User: Which surface of a Pseudomonas PAAR domain-containing protein does this nanobody cover?

Target: MQQNYLLTISDLFLTRKGVRCGACSEVAILDDGVEVDRVVFSGKTTHFRRCYKGKPGLSAVITSGPGSIEMKPGLLGMTTDKVVGAYPV

Starting nanobody: EVQLVESGGGLVQTGDSLRLSCAASGSILGILNMAWFRQAPGKQRELVARVDPDGQAYYADFAKVRFTISRDTAKQTVYLQMSSLRPEDTAVYYCAVFTKSSLYWGQGTQVTVSS

Expert: It covers target strand residues Leu30, Arg38 and Val61 to Thr63, plus loop residues including Gly33 and Gly65 to Gly67. Structures and binding changes here are all computed, not measured. Numbering is sequential along each chain, not an antibody scheme. Each step's substitutions are made in the reference, the best nanobody so far.

User: Binder Asn33, in CDR1, hydrogen-bonds to the target backbone at Ile62 and Thr63, while binder Tyr58, in CDR2, rests on target Pro66 and Gly67. Tell me whether N33D/Y58F affects binding.

Expert: It seems to: predicted binding weakens. No reliable pose emerges. Losing either the amide's hydrogen-bond donor or the tyrosine hydroxyl could be responsible.

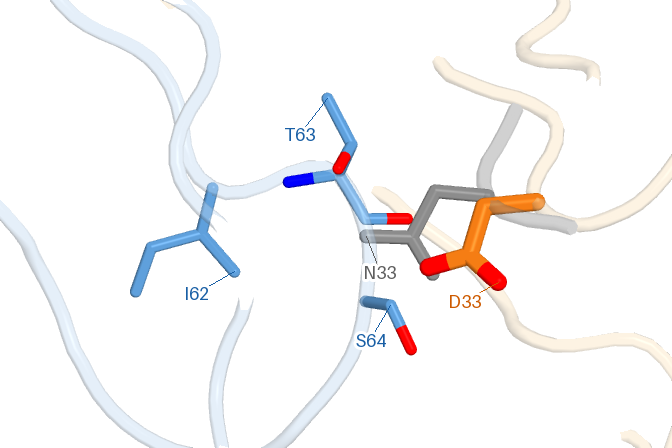
N33D near target Ile62, Thr63 and Ser64, with the old side chain gray, the new orange and target residues blue. Each close-up shows one of several predicted models, with close polar atoms joined by dashes; the description keeps to bonds found in a majority of the models.

User: Binder Arg50, in CDR2, touches target Ile62 and hydrogen-bonds to the Gly65 and Gly67 backbone. Give a verdict on R50P/Y58L: tighter, looser or the same?

Expert: Looser, by prediction, with placement uncertain. Proline cannot supply those bonds and may distort the binder's strand, though Tyr58's ring goes too.

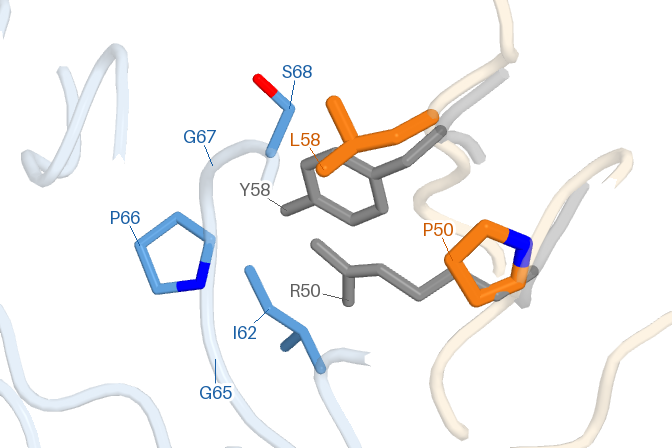
R50P/Y58L overlaid on the reference pose, near target Ile62 and Gly65 to Ser68.

User: In CDR3, Phe98 lies against target Val61 and Thr63, and Lys100's backbone hydrogen-bonds to target Arg38. Would F98Y/K100W be an upgrade?

Expert: No, a predicted downgrade, without a dependable pose. Either the added hydroxyl or the bulky tryptophan may fit poorly.

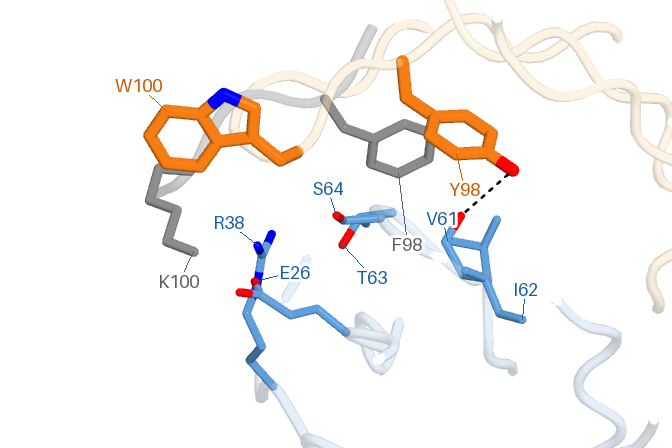
F98Y/K100W near target Arg38 and Val61 to Ser64.

User: Binder Asn33 bonds to the target backbone, and Ser101 in CDR3 grazes target Arg38. How does N33F/S101R change affinity?

Expert: It probably raises it, and this becomes the reference. Phe33 packs against target Val61 and Thr63, while Arg101 lies against target Glu35, bonding backbone to backbone. The binder shifts: Phe98 gains target Ala28, Tyr58 gains Gly65, and binder Asp61 nears the like-charged target Asp11. Binder Phe37 leaves Val61, and the Arg50 and Trp105 bonds to target Gly67 and Gly33 disappear. Nonpolar burial and backbone pairing plausibly outweigh those losses, but neither substitution earns credit alone.

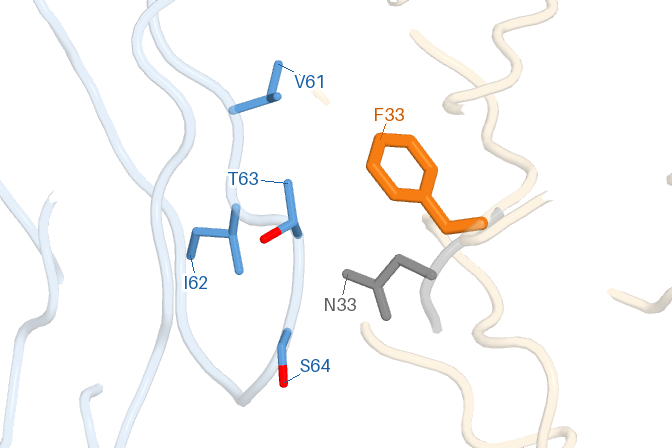
N33F beside target Val61 to Ser64.

User: Tyr58 now covers target Gly65 and Pro66, and Ser102 in CDR3 brushes target Gly33 and Val34. Does Y58R/S102T reduce affinity?

Expert: Yes, the predicted reduction is large, and no clear pose remains. Flexible arginine may replace a flat ring poorly, although threonine could contribute.

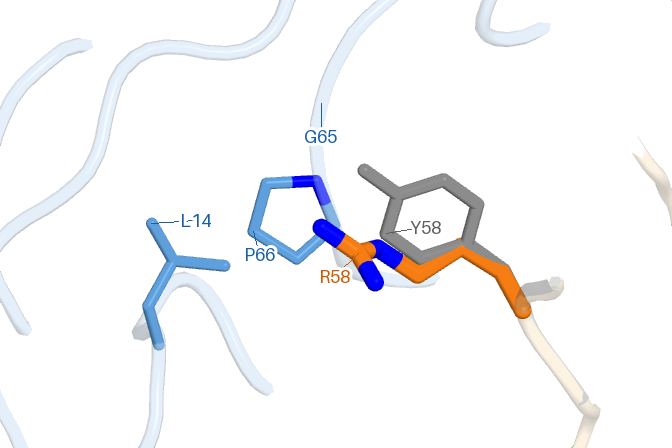
Y58R overlaid on the reference pose, near target Leu14, Gly65 and Pro66.

User: Might Y58H alone, keeping a ring at that Gly65 and Pro66 contact, be expected to bind more poorly?

Expert: Yes, much poorer binding is expected, with placement unresolved. Glycine and proline offer surfaces that suit a broad aromatic face, and histidine is perhaps too small and polar.

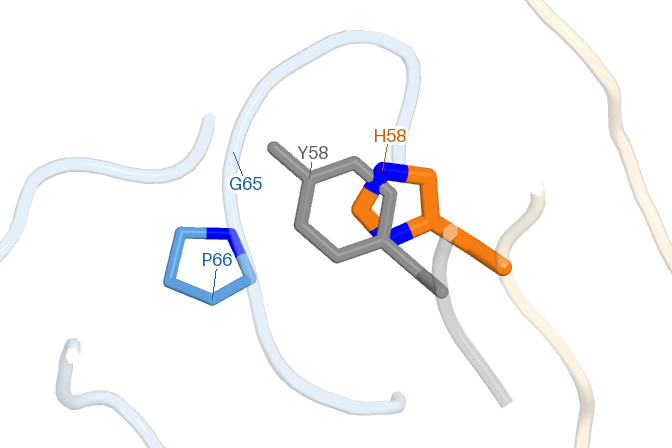
Y58H beside target Gly65 and Pro66.

User: Leu103, in CDR3, touches target Leu30 and pairs backbones with target Gly33. Tell me whether L103H affects binding.

Expert: It seems to: predicted binding weakens sharply, leaving no trustworthy pose. A polar ring probably suits Leu30's greasy surface less well than leucine does.

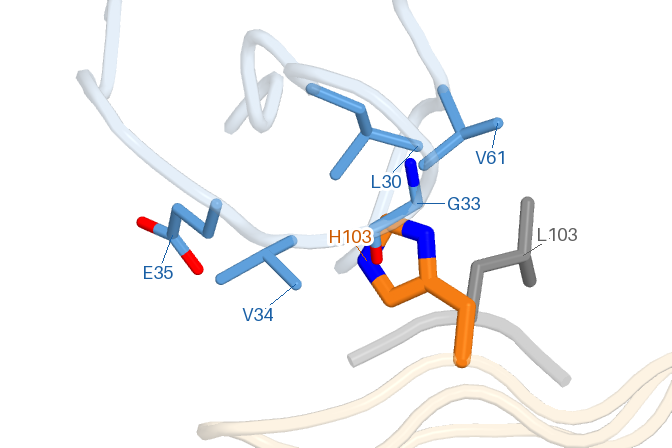
L103H overlaid on the reference pose, near target Leu30, Gly33 to Glu35 and Val61.

User: Neither Ile28 in CDR1 nor Asp52 in CDR2 keeps steady contact with the target. What is the verdict on I28T/D52E?

Expert: Tighter, by prediction, so both are carried forward. Glu52 hydrogen-bonds to the backbone of target Gly65, while Thr28 makes no lasting contact. Glutamate's extra carbon plausibly supplies the reach, though the pair is not separated.

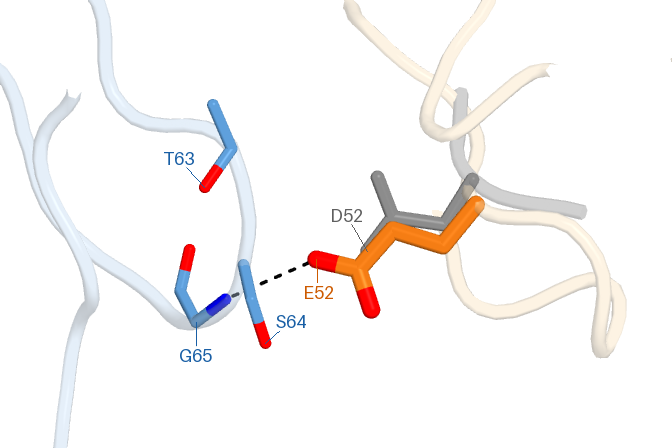
D52E beside target Thr63, Ser64 and Gly65.

User: Leu32, in CDR1, only skims target Arg38 and Thr63. Suppose someone swapped in L32S. Is that an upgrade?

Expert: No, more of a wash in the model, so the reference stays. Ser32 skims Thr63, and binder Glu52 picks up target Ser64. Leucine apparently contributes little here.

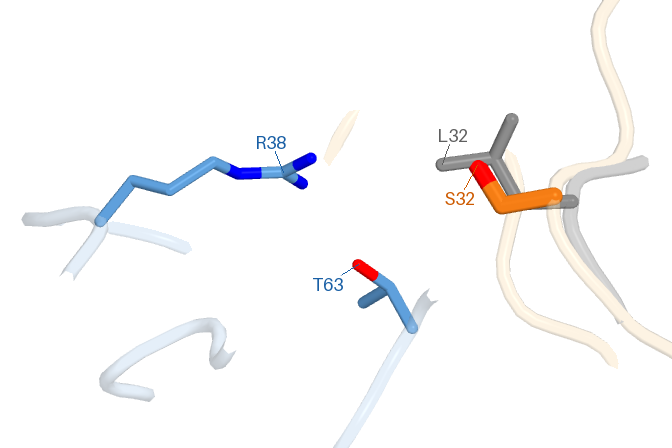
L32S near target Arg38 and Thr63.

User: Binder Phe33 sits on target Val61 and Thr63. How does F33Y change affinity?

Expert: It probably lowers it greatly, and no convincing pose appears. Only a hydroxyl is added, so it may be crowded or buried without a partner.

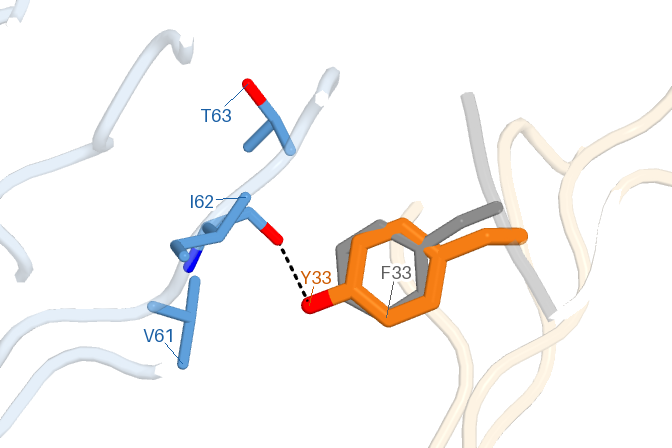
F33Y beside target Val61, Ile62 and Thr63.

User: Returning to Tyr58 on target Gly65 and Pro66, does Y58L alone reduce affinity?

Expert: Yes, steeply, according to the prediction. Leu58 keeps only Pro66. Binder Leu103 gains target Val61, but Phe33 loses it, Arg50 leaves Ile62, and Glu52 loses its Gly65 bond. Tyrosine may therefore steady neighboring contacts in a way that hydrophobicity alone cannot.

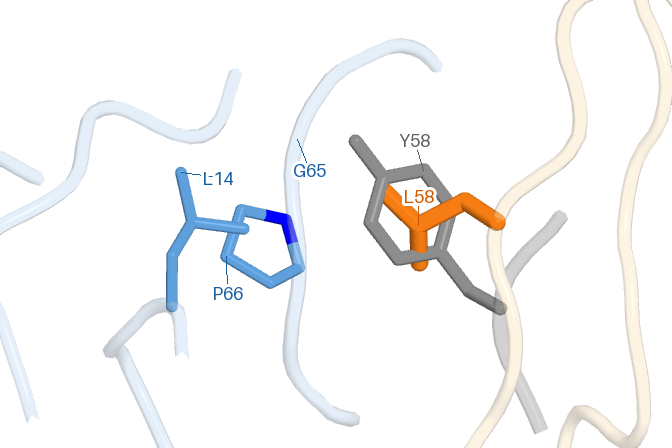
Y58L near target Leu14, Gly65 and Pro66.

User: Besides Tyr58 on that loop, Phe98 now contacts target Ala28, Leu30, Glu35, Val61 and Thr63. Might Y58M/F98Q bind more poorly?

Expert: Yes, far poorer binding is expected, with no settled pose. Two rings vanish, and polar glutamine would face a largely nonpolar patch, though the blame cannot be divided.

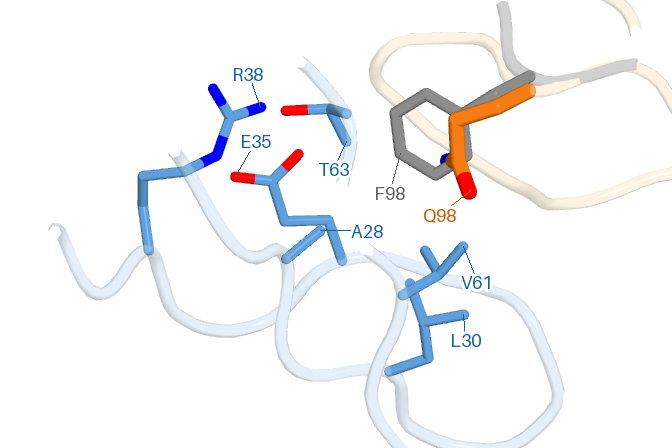
F98Q overlaid on the reference pose, among target Ala28, Leu30, Glu35, Arg38, Val61 and Thr63.

User: Tell me whether Y58S/F98A, at those same two contacts, affects binding.

Expert: It seems to: computed binding drops heavily, and placement is again uncertain. Such small side chains presumably leave gaps at both sites.

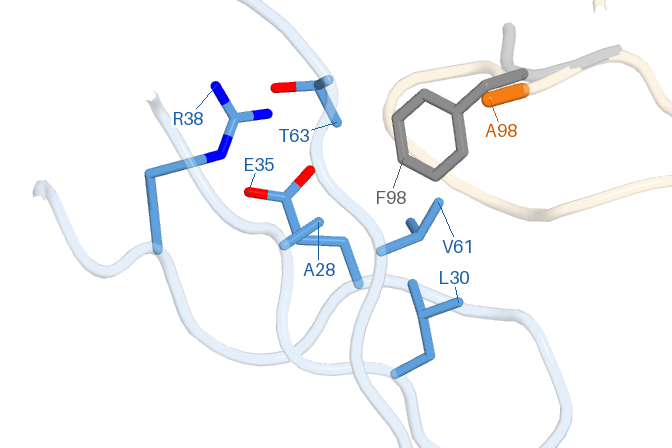
F98A overlaid on the reference pose, among target Ala28, Leu30, Glu35, Arg38, Val61 and Thr63.

User: Binder Leu32 still lightly touches target Arg38 and Thr63. Is L32T tighter, looser or the same?

Expert: About the same, by prediction, and it is not kept. Threonine just reaches Thr63, again suggesting a peripheral position.

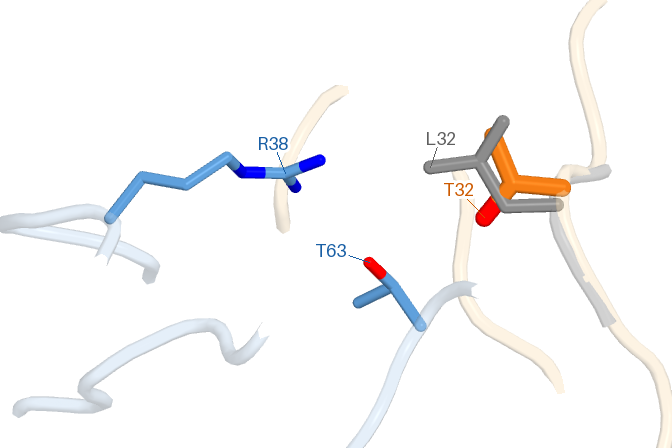
L32T near target Arg38 and Thr63.

User: Phe33 rests on target Val61 and Thr63, and Arg101 hydrogen-bonds to the backbone of target Glu35. Would F33L/R101K be an upgrade?

Expert: No, a predicted wash, leaving the reference unchanged. Leu33 lightly touches target Val61 to Thr63, and Lys101 retains the Glu35 backbone pairing. Binder Phe98 loses Leu30, while Arg50 regains Gly67 and Glu52 meets Ser64. Keeping one position nonpolar and the other long and positive may suffice.

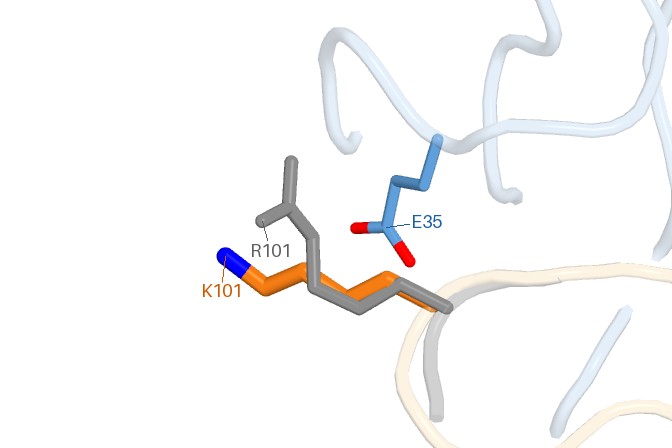
R101K beside target Glu35.

User: Asp54, in CDR2, has no consistent target contact. How does D54G change affinity?

Expert: It probably leaves it unchanged, and the reference stands. Glycine makes no steady contact either, so little seems at stake.

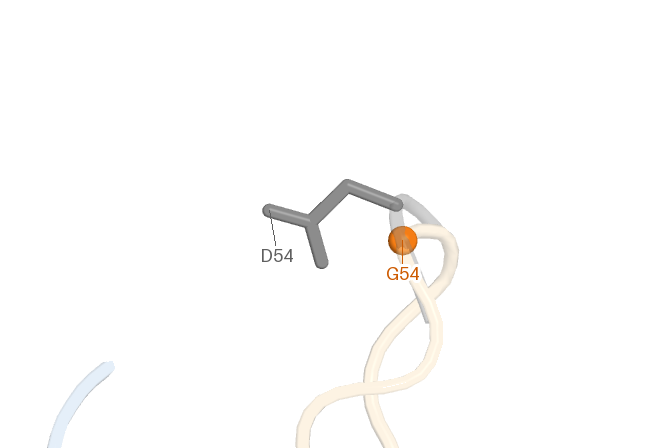
D54G, with no target residue close enough to draw.

User: Binder Leu32 grazes target Arg38 and Thr63, and Ser102 grazes target Gly33 and Val34. Does L32F/S102G reduce affinity?

Expert: Yes, by a wide predicted margin, and the pose becomes unreliable. Those faint contacts do not explain it, though phenylalanine might crowd the edge or glycine loosen CDR3.

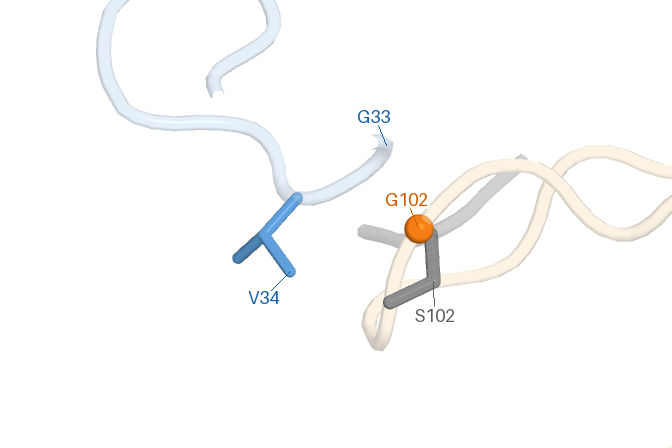
S102G beside target Gly33 and Val34.

User: Might S102R, replacing that same light touch on Gly33 and Val34, bind more poorly?

Expert: No, it is predicted to bind better and becomes the reference. Arg102 packs against target Val34, and binder Glu52 against target Ser64. Arginine's long hydrocarbon stem probably covers valine as serine cannot.

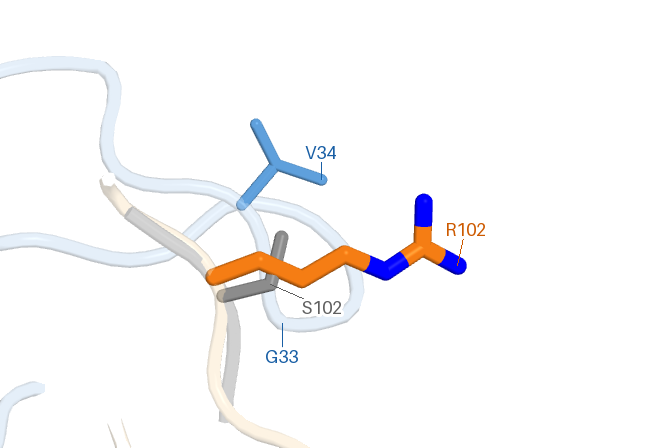
S102R beside target Gly33 and Val34.

User: Leu32 sits at the fringe by target Arg38 and Thr63, and Thr99 in CDR3 now lacks steady contact. Tell me whether L32T/T99V affects binding.

Expert: It doesn't appear to in the model, so neither is kept. Thr32 settles against Thr63 and Val99 finds no regular partner, apparently adding little.

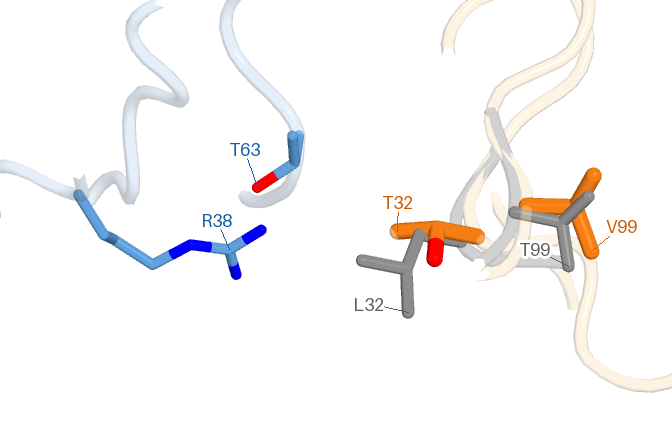
L32T/T99V near target Arg38 and Thr63.

User: Which design is best overall, and what does this target want?

Expert: The best carries I28T/N33F/D52E/S101R/S102R. It is predicted to bind far better than the start, with a confidently modelled interface.

Its sequence: EVQLVESGGGLVQTGDSLRLSCAASGSTLGILFMAWFRQAPGKQRELVARVEPDGQAYYADFAKVRFTISRDTAKQTVYLQMSSLRPEDTAVYYCAVFTKRRLYWGQGTQVTVSS

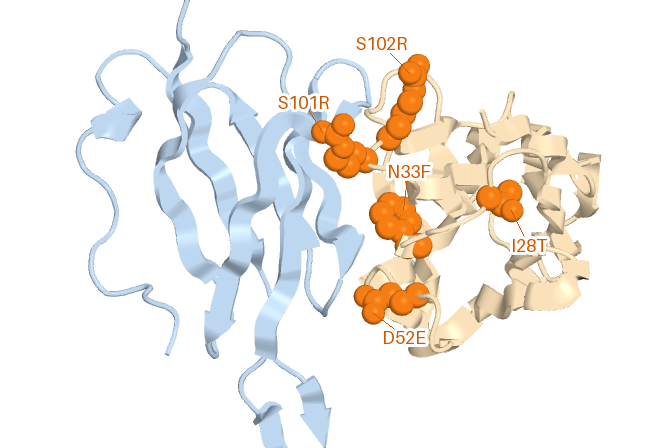
The final complex, target pale blue and binder pale orange, with side chains that differ from the start as orange spheres.

The predictions favor nonpolar binder residues over the target's strands: Phe33 on Val61 and Thr63, Phe98 on Ala28, Leu30 and Thr63, and Leu103 on Leu30. Leucine is tolerated at 33, at least alongside Lys101. At the target's Gly65 and Pro66 loop, they favor Tyr58's ring, with Arg50 and Glu52 bonding to the Gly65 backbone. In CDR3, they favor a long positive residue at 101, pairing backbones with target Glu35, and arginine at 102, covering target Val34.

Binder position 32 accepts small polar residues, and 54 and 99 tolerate the changes tried. The predictions argue against tyrosine at 33, histidine at 103 and replacing Tyr58. Changing Arg50 or Phe98 also looks risky, although that evidence comes only from paired substitutions.